# Side-chain preferences of a minibinder against an ArsR-family regulator

A surface that mixes exposed hydrocarbon with charges of both signs sets a binder a difficult chemical problem: it must cover the nonpolar groups without stripping water from charges it cannot pair. The site considered here, on an ArsR-family DNA-binding transcriptional regulator from Actinomycetes, is such a surface, with leucines and valines lying among acidic and basic residues. The binder is a helical protein of 68 residues. All structures and binding effects are computed, and however plausible, none has been measured.

Target sequence: MTQDLDVRLLGVDELTSPADRARLLAPQLKALGDPNRLHLVLLLAEGPATVRELTDASGMGQTLVSHHLAPLREEGLVAVTPRGRSNVYALCCEALAGPVKTLATLAALTPEGADACCR

Starting binder sequence: SETELDKIERAVDRIRREHPGLSEDAVDYLESLRARARALHAGGPTRKQLRSMRRIRRFLKRIWEKLQ

The predicted pose of the binder on its target:
């Protein structure tokens, strides 16, 4: 008789605690919880951009754009790469994918989460 | 010397190499932590960013310990 290969795959919930996941995610959510910063994130979702390009697209002043990029960079939501005299900012989508997918499972009302939701 | 990013890279690599039974979502979660660490490291991490990277590293250590 061959070895049974029906191995249950280990998921995020088996590997981590809710408290630890919250501790890691909350600073990123706090950085996103500003209308100006979220506006810049949505523009960067269309592709990498310089401060000047973000200024033109958002209508914010260049100093205000730079001010709001700093908390996003500090929490690892954007990365910066030099290009000549300018810096190009890019959204780090993969950095949020794991934690956001965990929260999104509850919003999709999976069988595991259906009884936990309000009516 | 070894940076906080080097420690995080090694931790993710070790978990993935030694535990092939992780689900796609668990693998994606680990890779998201690697990606966040790389973003924090870019351009020379500040003291706050180093603190965030150390939190990621300790979290990976707890995952490793649970898998033992």
């Amino acid at each position: 008789m061959t070895q049974d290969l029906d191995v249950r795959l280990l998921g995020v919930d088996e590997l981590t605690s809710p408290a630890d996941r919250a501790r890691l995610l909350a600073p990123q959510l706090k950085a996103l919880g500003d209308p100006n910063r979220l506006h810049l994130v949505l523009l960067l979702a269309e592709g990498p951009a310089t401060v000047r390009e973000l200024t033109d697209a958002s209508g914010m002043g260049q100093t205000l754009v730079s001010h709001h990029l700093a908390p996003l960079r500090e929490e690892g939501l954007v990365a910066v790469t030099p290009r000549g005299r300018s810096n190009v900012y890019a959204l780090c989508c993969e950095a949020l994918a794991g934690p956001v997918k965990t929260l999104a499972t509850l919003a999709a009302l999976t069988p595991e989460g259906a009884d936990a939701c309000c009516r | 010397s070894e940076t906080e990013l080097d420690k995080i890279e090694r931790a993710v690599d070790r978990i993935r190499r030694e535990h092939p039974g992780l689900s796609e979502d668990a693998v994606d979660y680990l890779e998201s932590l690697r990606a966040r660490a790389r973003a924090l490291h870019a351009g020379g991490p500040t003291r706050k960013q180093l603190r965030s990277m150390r939190r990621i590293r300790r979290f990976l250590k707890r995952i490793w310990e649970k898998l033992q």

Mutations always refer to the binder, and target residues are labelled as such. Each mutant is built on and compared with the template, the best design up to that point, which is initially the starting binder.

## Helix 2 and the loop leading into it

The first mutant is D28N+E31R+F59Y. In helix 2, D28 forms a salt bridge with target K101, and E31 lies near the like charge of target E94. F59, in helix 3, rests on target T16, D20 and L24. By the model's reckoning, this variant is a weaker binder than the template. Y59 keeps those contacts and adds a hydrogen bond to target T16, but N28 has no steady partner and R31 only grazes target E94. An ion pair is thus given up with no replacement, which may explain the decline.

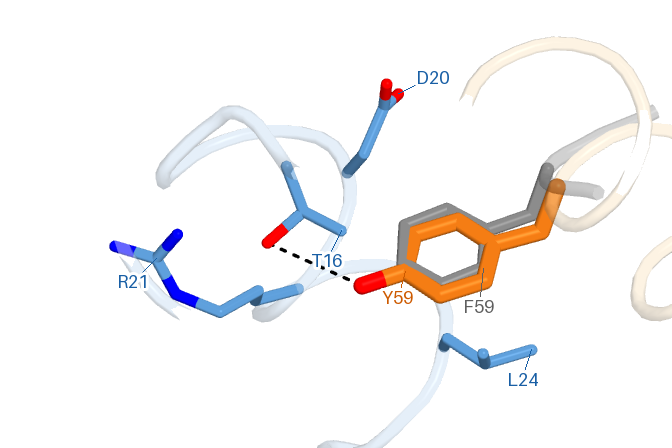
F59Y beside target T16, D20, R21 and L24, with the old side chain in gray, the new one in orange and target residues in blue. Only one of the repeated predictions is pictured each time, with dashes for its possible hydrogen bonds; the text counts only contacts that most of the models share.

A26Y+S32E enlarges two small residues of helix 2: A26, which sits against target G11, and S32, which meets target A95. With these mutations, predicted binding comes out far weaker than for the template, and the model finds no reliable bound arrangement. A tyrosine may not fit so close to the target backbone, and the glutamate would bring negative charge near target E94.

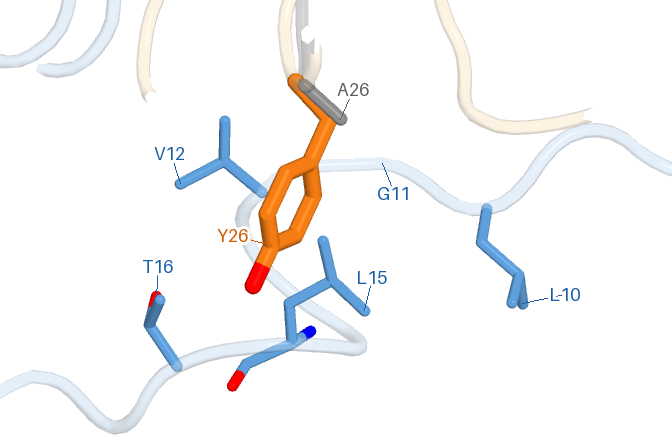
A26Y laid onto the template's pose, with target L10, G11, V12, L15 and T16.

In Y29R+R36H+L67I, the replaced Y29 contacts target V12, and L67 of helix 3 contacts target L15. R36 hydrogen-bonds to target Q28 and the backbone of target L24, and pairs with target E75. The variant probably binds worse, according to the prediction. R29 reaches target V12 and K101 and pairs with target D13, while I67 stays on target L15. H36 retains target Q28 and bonds to the backbone of target E75, but loses the salt bridge and the bond to target L24. The shorter reach at 36 or the loss of the ring at 29 may outweigh the new contacts.

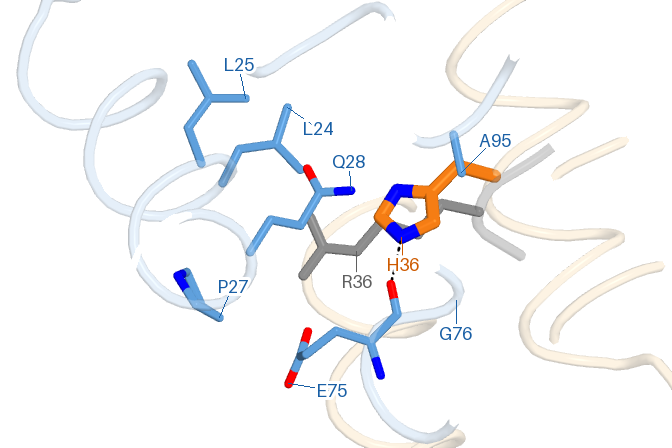
R36H with target L24, L25, P27, Q28, E75, G76 and A95.

L22I+Y29W alters the loop residue lying on target L10 and L15, along with the tyrosine on target V12. The predicted result is better binding, and this mutant becomes the template. I22 makes only glancing contact, whereas W29 spreads across target V12, R21 and L25. The binder's L33 also settles on target L24. The broader indole plausibly covers more nonpolar surface, although the two mutations are not tested separately.

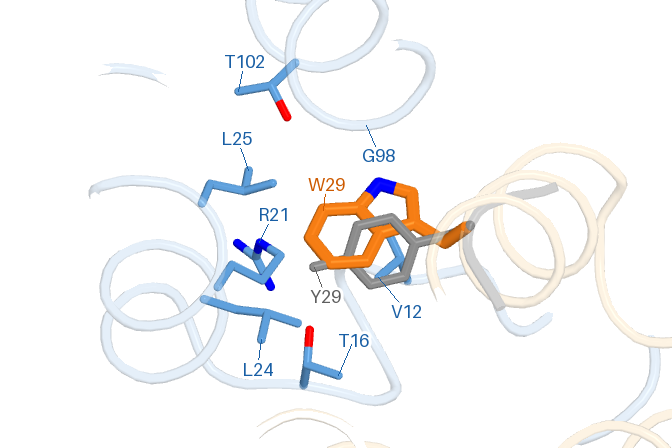
Y29W with target V12, T16, R21, L24, L25, G98 and T102.

S32R+R36L+L67V replaces a serine that skims the target around A95 and G98, the arginine linking target L24, Q28 and E75, and a leucine now touching target V7 and L15. In the model, the combination likely disfavors complex formation. R32 hydrogen-bonds to target T102 but lies beside the positive target K101. L36 keeps only nonpolar contact with target Q28, and V67 leaves target V7 and L15, making a backbone hydrogen bond to target Q3. Charge repulsion, lost polar bonds and lost packing could all contribute.

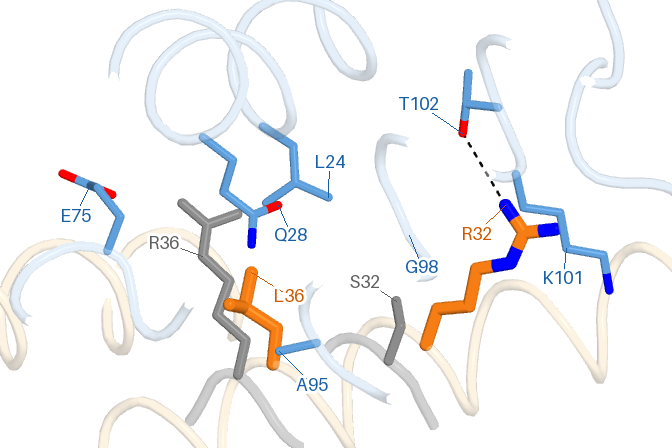
R36L and S32R with target L24, Q28, E75, A95, G98, K101 and T102.

## The far end of helix 2 and the face of helix 3

L40D+R62H changes L40, which lies against target E75 and G76, and R62 of helix 3, which forms a salt bridge with target D20. The model rates this variant a much weaker binder than the template and cannot place it with confidence. Aspartate would face the acidic target E74 and E75, and a short, mostly neutral histidine is a poor partner for target D20.

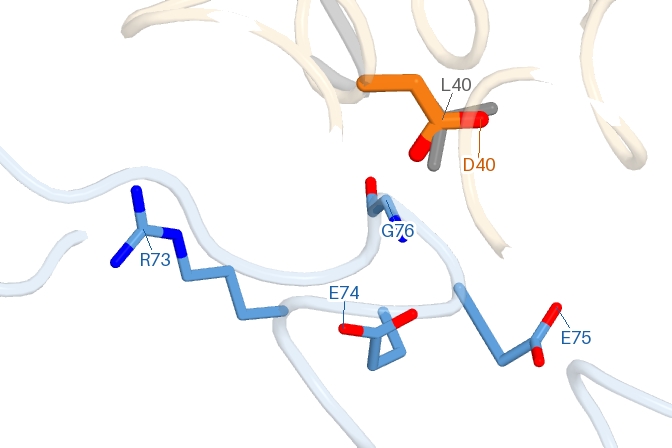
L40D superposed on the template's pose, with target R73, E74, E75 and G76.

L40W+Q49M+K66Q revisits the leucine on target E75 and G76. It also replaces Q49, which contacts target E74 and hydrogen-bonds to the backbone of target R73, and K66, which lies along target L15. Computed binding comes out far below that of the template. W40 bonds to the backbone of target R73 and E74 and packs widely, M49 touches the same two residues, and Q66 nearly loses target L15. The binder's W29 and F59 both leave target R21, suggesting a small shift, but the contacts do not explain so large a drop.

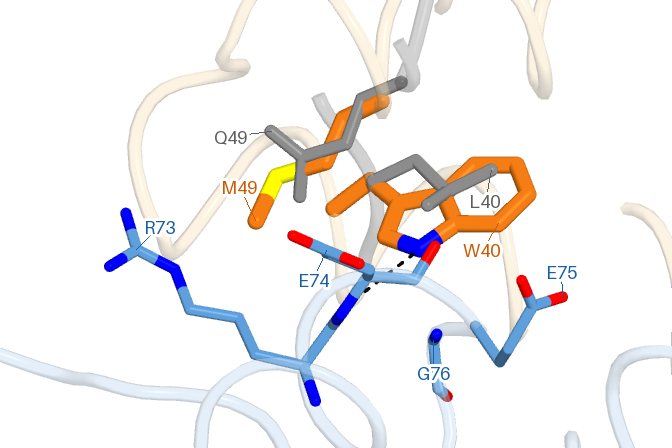
L40W and Q49M with target R73, E74, E75 and G76.

R62H+K66Y exchanges the helix 3 residues that pair with target D20 and lean on target L15. The variant probably binds far worse, and no dependable complex is predicted. Both mutants containing H62 behave this way, consistent with a need for positive charge opposite target D20, though each carries another mutation that could be responsible.

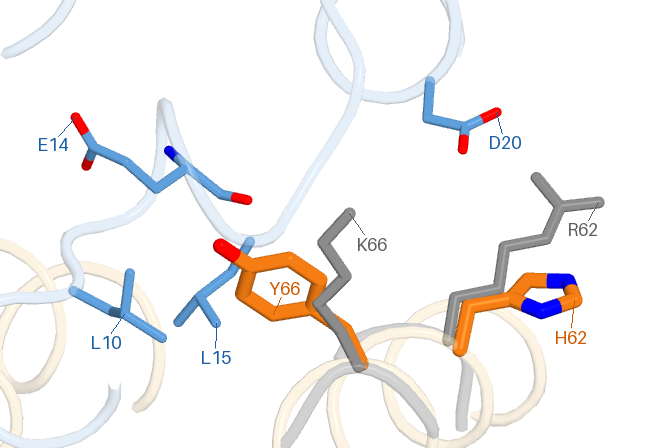
K66Y and R62H laid onto the template's pose, with target L10, E14, L15 and D20.

R36M+L40S removes the arginine bonded to target L24, Q28 and E75 and shrinks the leucine on target E75 and G76. Here the prediction is weaker binding than for the template. M36 packs against target Q28 and A95 without hydrogen bonds, and S40 only brushes target R73 through G76. As with L36, a nonpolar side chain cannot reproduce the arginine's polar links, and serine is presumably too short to cover the surface that leucine does.

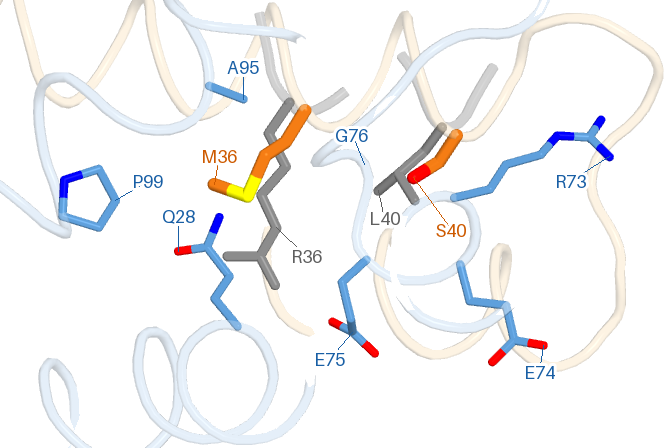
R36M and L40S with target Q28, R73, E74, E75, G76, A95 and P99.

L40D+A42D+I63S affects the same leucine, a loop alanine just within reach of target R73, and I63, which rests on target L15 and T16. These mutations are predicted to disfavor complex formation strongly, and the binder has no well-defined placement. Added carboxylates near target E74 and E75 may be repelled, while serine at 63 would give up nonpolar packing.

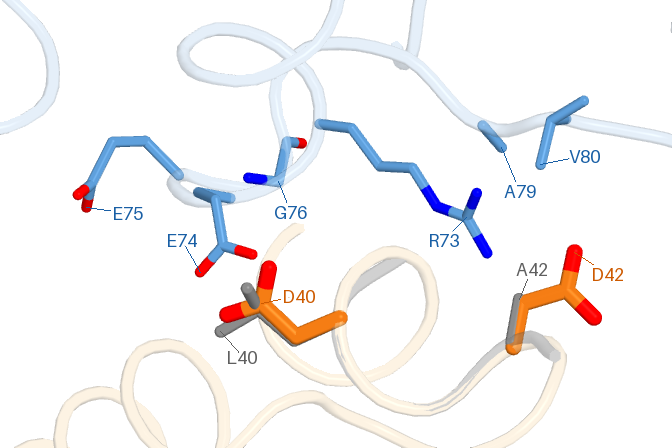
L40D and A42D superposed on the template's pose, with target R73, E74, E75, G76, A79 and V80.

L33W+L40R+R55T replaces L33 and R55, which both touch target L24, together with L40 on target E75 and G76. By the model's estimate, this is a far weaker binder than the template, with no trustworthy bound structure. Arginine at 40 might seem suited to the nearby glutamates, but any benefit is not evident. Crowding by W33 or the short reach of T55 could disturb the fit around target L24.

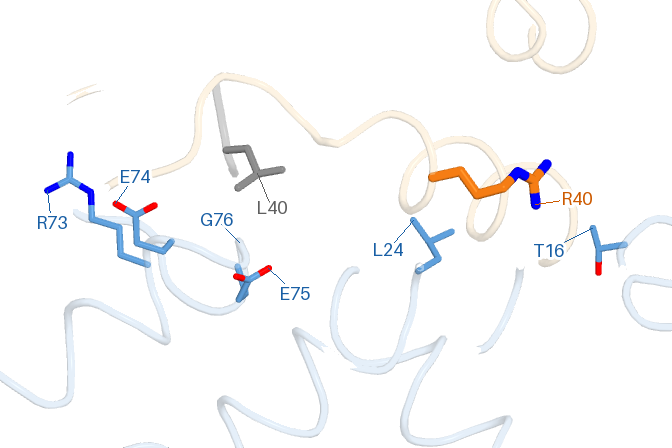
L40R laid onto the template's pose, with target T16, L24, R73, E74, E75 and G76.

E31R+L33W+S52A again changes the leucine on target L24, this time with two residues in marginal contact, E31 near target E94 and S52 near target E75. Predicted binding again comes out far weaker, and the docking is uncertain. Since the other two positions contribute little contact, the bulk of W33 is the leading suspect, though it is never tested alone.

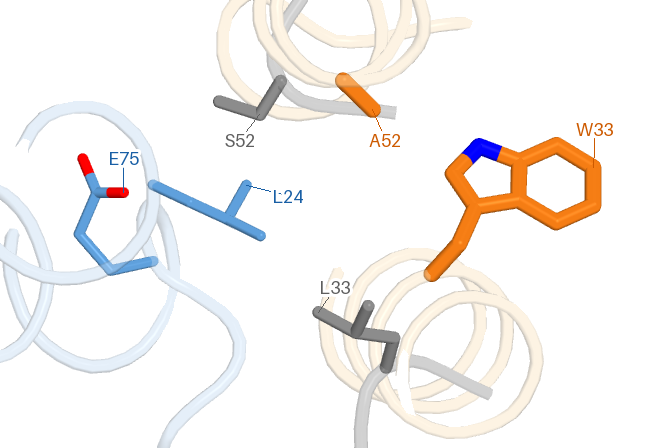
L33W and S52A superposed on the template's pose, with target L24 and E75.

## The middle of helix 2 and the flanking contacts

E18K+W29F+L40M combines a helix 1 position lacking steady target contact with the tryptophan on target V12, R21 and L25 and the leucine on target E75 and G76. The model indicates that this variant probably binds better, and it becomes the template. K18 remains without a partner, F29 keeps target V12 and L25, and M40 lies on target E75. The binder's S32 and A35 now meet target A95, and the backbone of its A42 bonds to target R73. Flexible methionine may let helix 2 seat more closely, but the mutated residues themselves gain no contacts and the cause is unresolved.

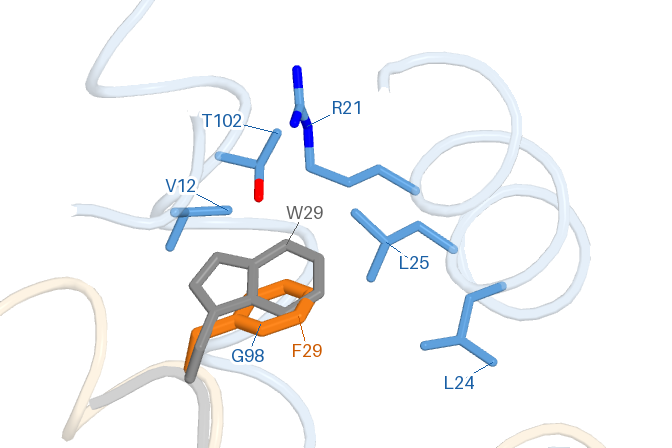
W29F with target V12, R21, L24, L25, G98 and T102.

A35Y+F59R replaces the alanine facing target E94 and A95 and the phenylalanine on target T16, D20 and L24. The computed effect is a loss of binding strength. Y35 touches the same residues as alanine, and R59 gains a salt bridge with target D20 but loses target T16. The binder's F29 also leaves target L25, and its S32 leaves target A95. The tyrosine may prop helix 2 away, and an added ion pair may not repay the loss of an aromatic ring.

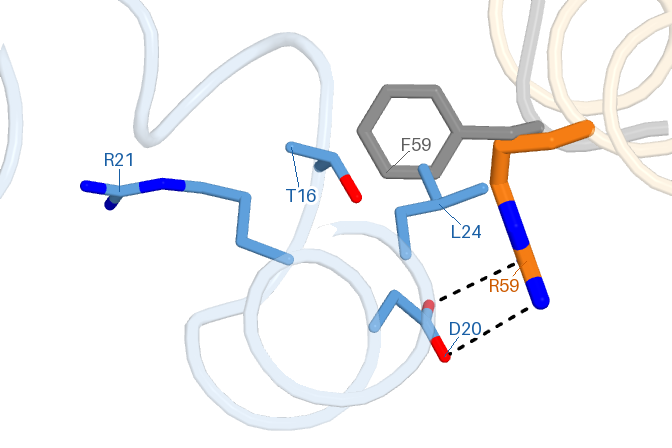
F59R with target T16, D20, R21 and L24.

L33G+K66R removes the side chain on target L24 and changes the lysine that lies on target L15 and now bonds to the backbone of target E14. This pair likely disfavors complex formation by a wide margin, as the model yields no credible arrangement. K66R conserves charge, so glycine is the more plausible cause: it leaves a gap and tends to destabilize helices. With the W33 results, this suggests a narrow size tolerance at 33.

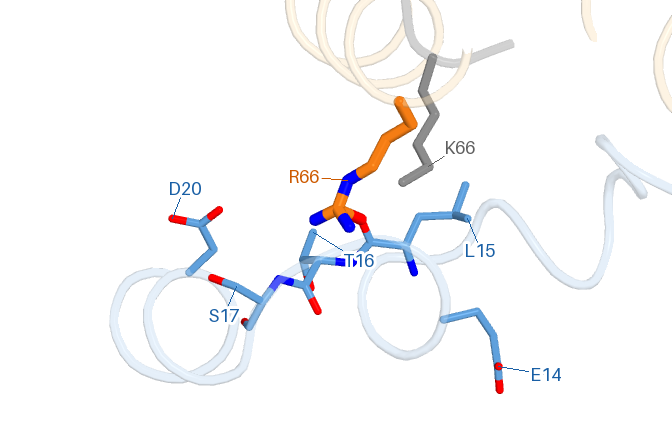
K66R with target E14, L15, T16, S17 and D20.

F29W+A39I+R62K changes the ring on target V12 and L25, the alanine against target G76 and C92, and the arginine paired with target D20. By the model's reckoning, the variant is a stronger binder, and it becomes the template. W29 covers target V12, R21, L25 and G98 and hydrogen-bonds to target T102. I39 adds target A79 to the alanine's contacts, and K62 preserves the salt bridge. Fuller packing with the charge retained is a reasonable explanation. Because an earlier gain included the reverse mutation, W29F, tryptophan alone cannot be credited.

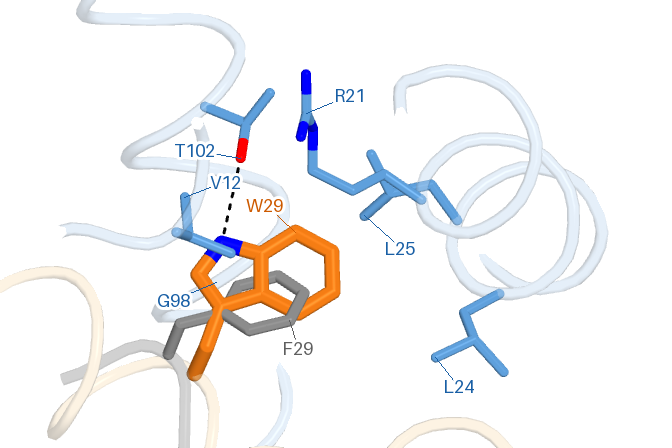
F29W with target V12, R21, L24, L25, G98 and T102.

S23L+Q49K replaces a loop serine that bonds to the backbone of target L10 through both its main chain and its side chain, and the glutamine that now contacts target E74 and bonds to its backbone. Binding is predicted to be far weaker than for the template, and the complex is poorly defined. Leucine lacks the hydroxyl and may crowd the backbone pairing, although a contribution from K49 cannot be excluded.

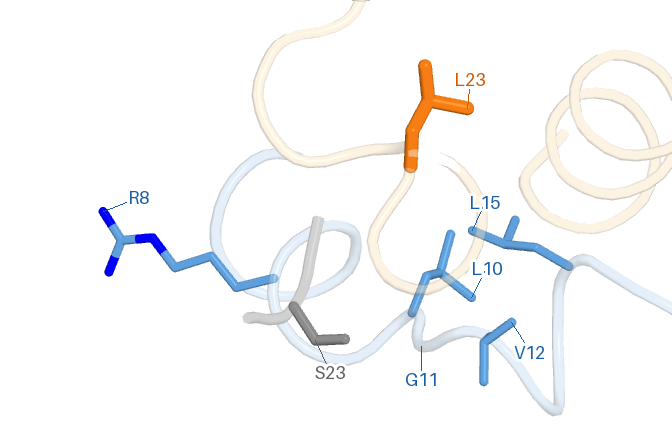
S23L laid onto the template's pose, with target R8, L10, G11, V12 and L15.

## The interface as a whole

The best design is the F29W+A39I+R62K mutant, which differs from the start by E18K+L22I+Y29W+A39I+L40M+R62K. Its interface is modelled with confidence, and its predicted binding is far better than that of the starting binder.

Final binder sequence: SETELDKIERAVDRIRRKHPGISEDAVDWLESLRARARIMHAGGPTRKQLRSMRRIRRFLKKIWEKLQ

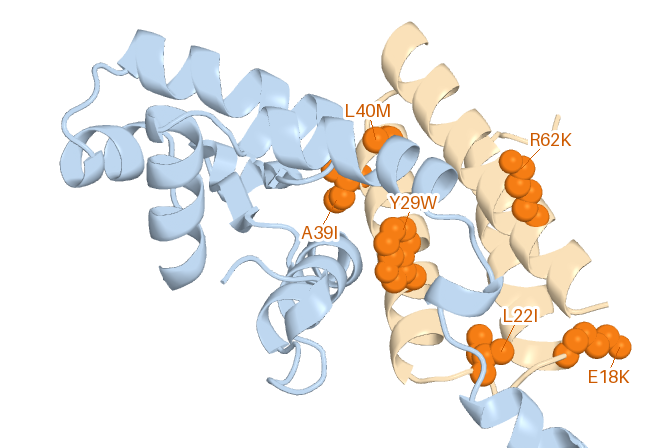
The final complex, with the target in pale blue, the binder in pale orange and side chains that differ from the start as orange spheres.

Every mutant combines mutations, so preferences at single positions remain inferences. The predictions favor a nonpolar center, with an aromatic residue at 29 over target V12 and L25, leucine at 33 and phenylalanine at 59 on target L24, and I63 and L67 on target L15. At the far end of helix 2, they favor medium-sized hydrophobic side chains, isoleucine at 39 and methionine or leucine at 40. Small residues appear to suit 26, 32 and 35, where the helix runs close to the target.

Around this center, the favored designs keep S23 bonded to the backbone of target L10, D28 paired with target K101, R36 bonded to target Q28 and the backbone of target L24, Q49 against target E74, and lysine or arginine at 62 opposite target D20. The predictions argue against acidic residues near target E74 and E75, very large or very small residues at 33 and 40, histidine at 62, and trading established polar links for hydrocarbon. An added salt bridge or hydrogen bond is no assurance of better predicted binding when it comes with losses elsewhere.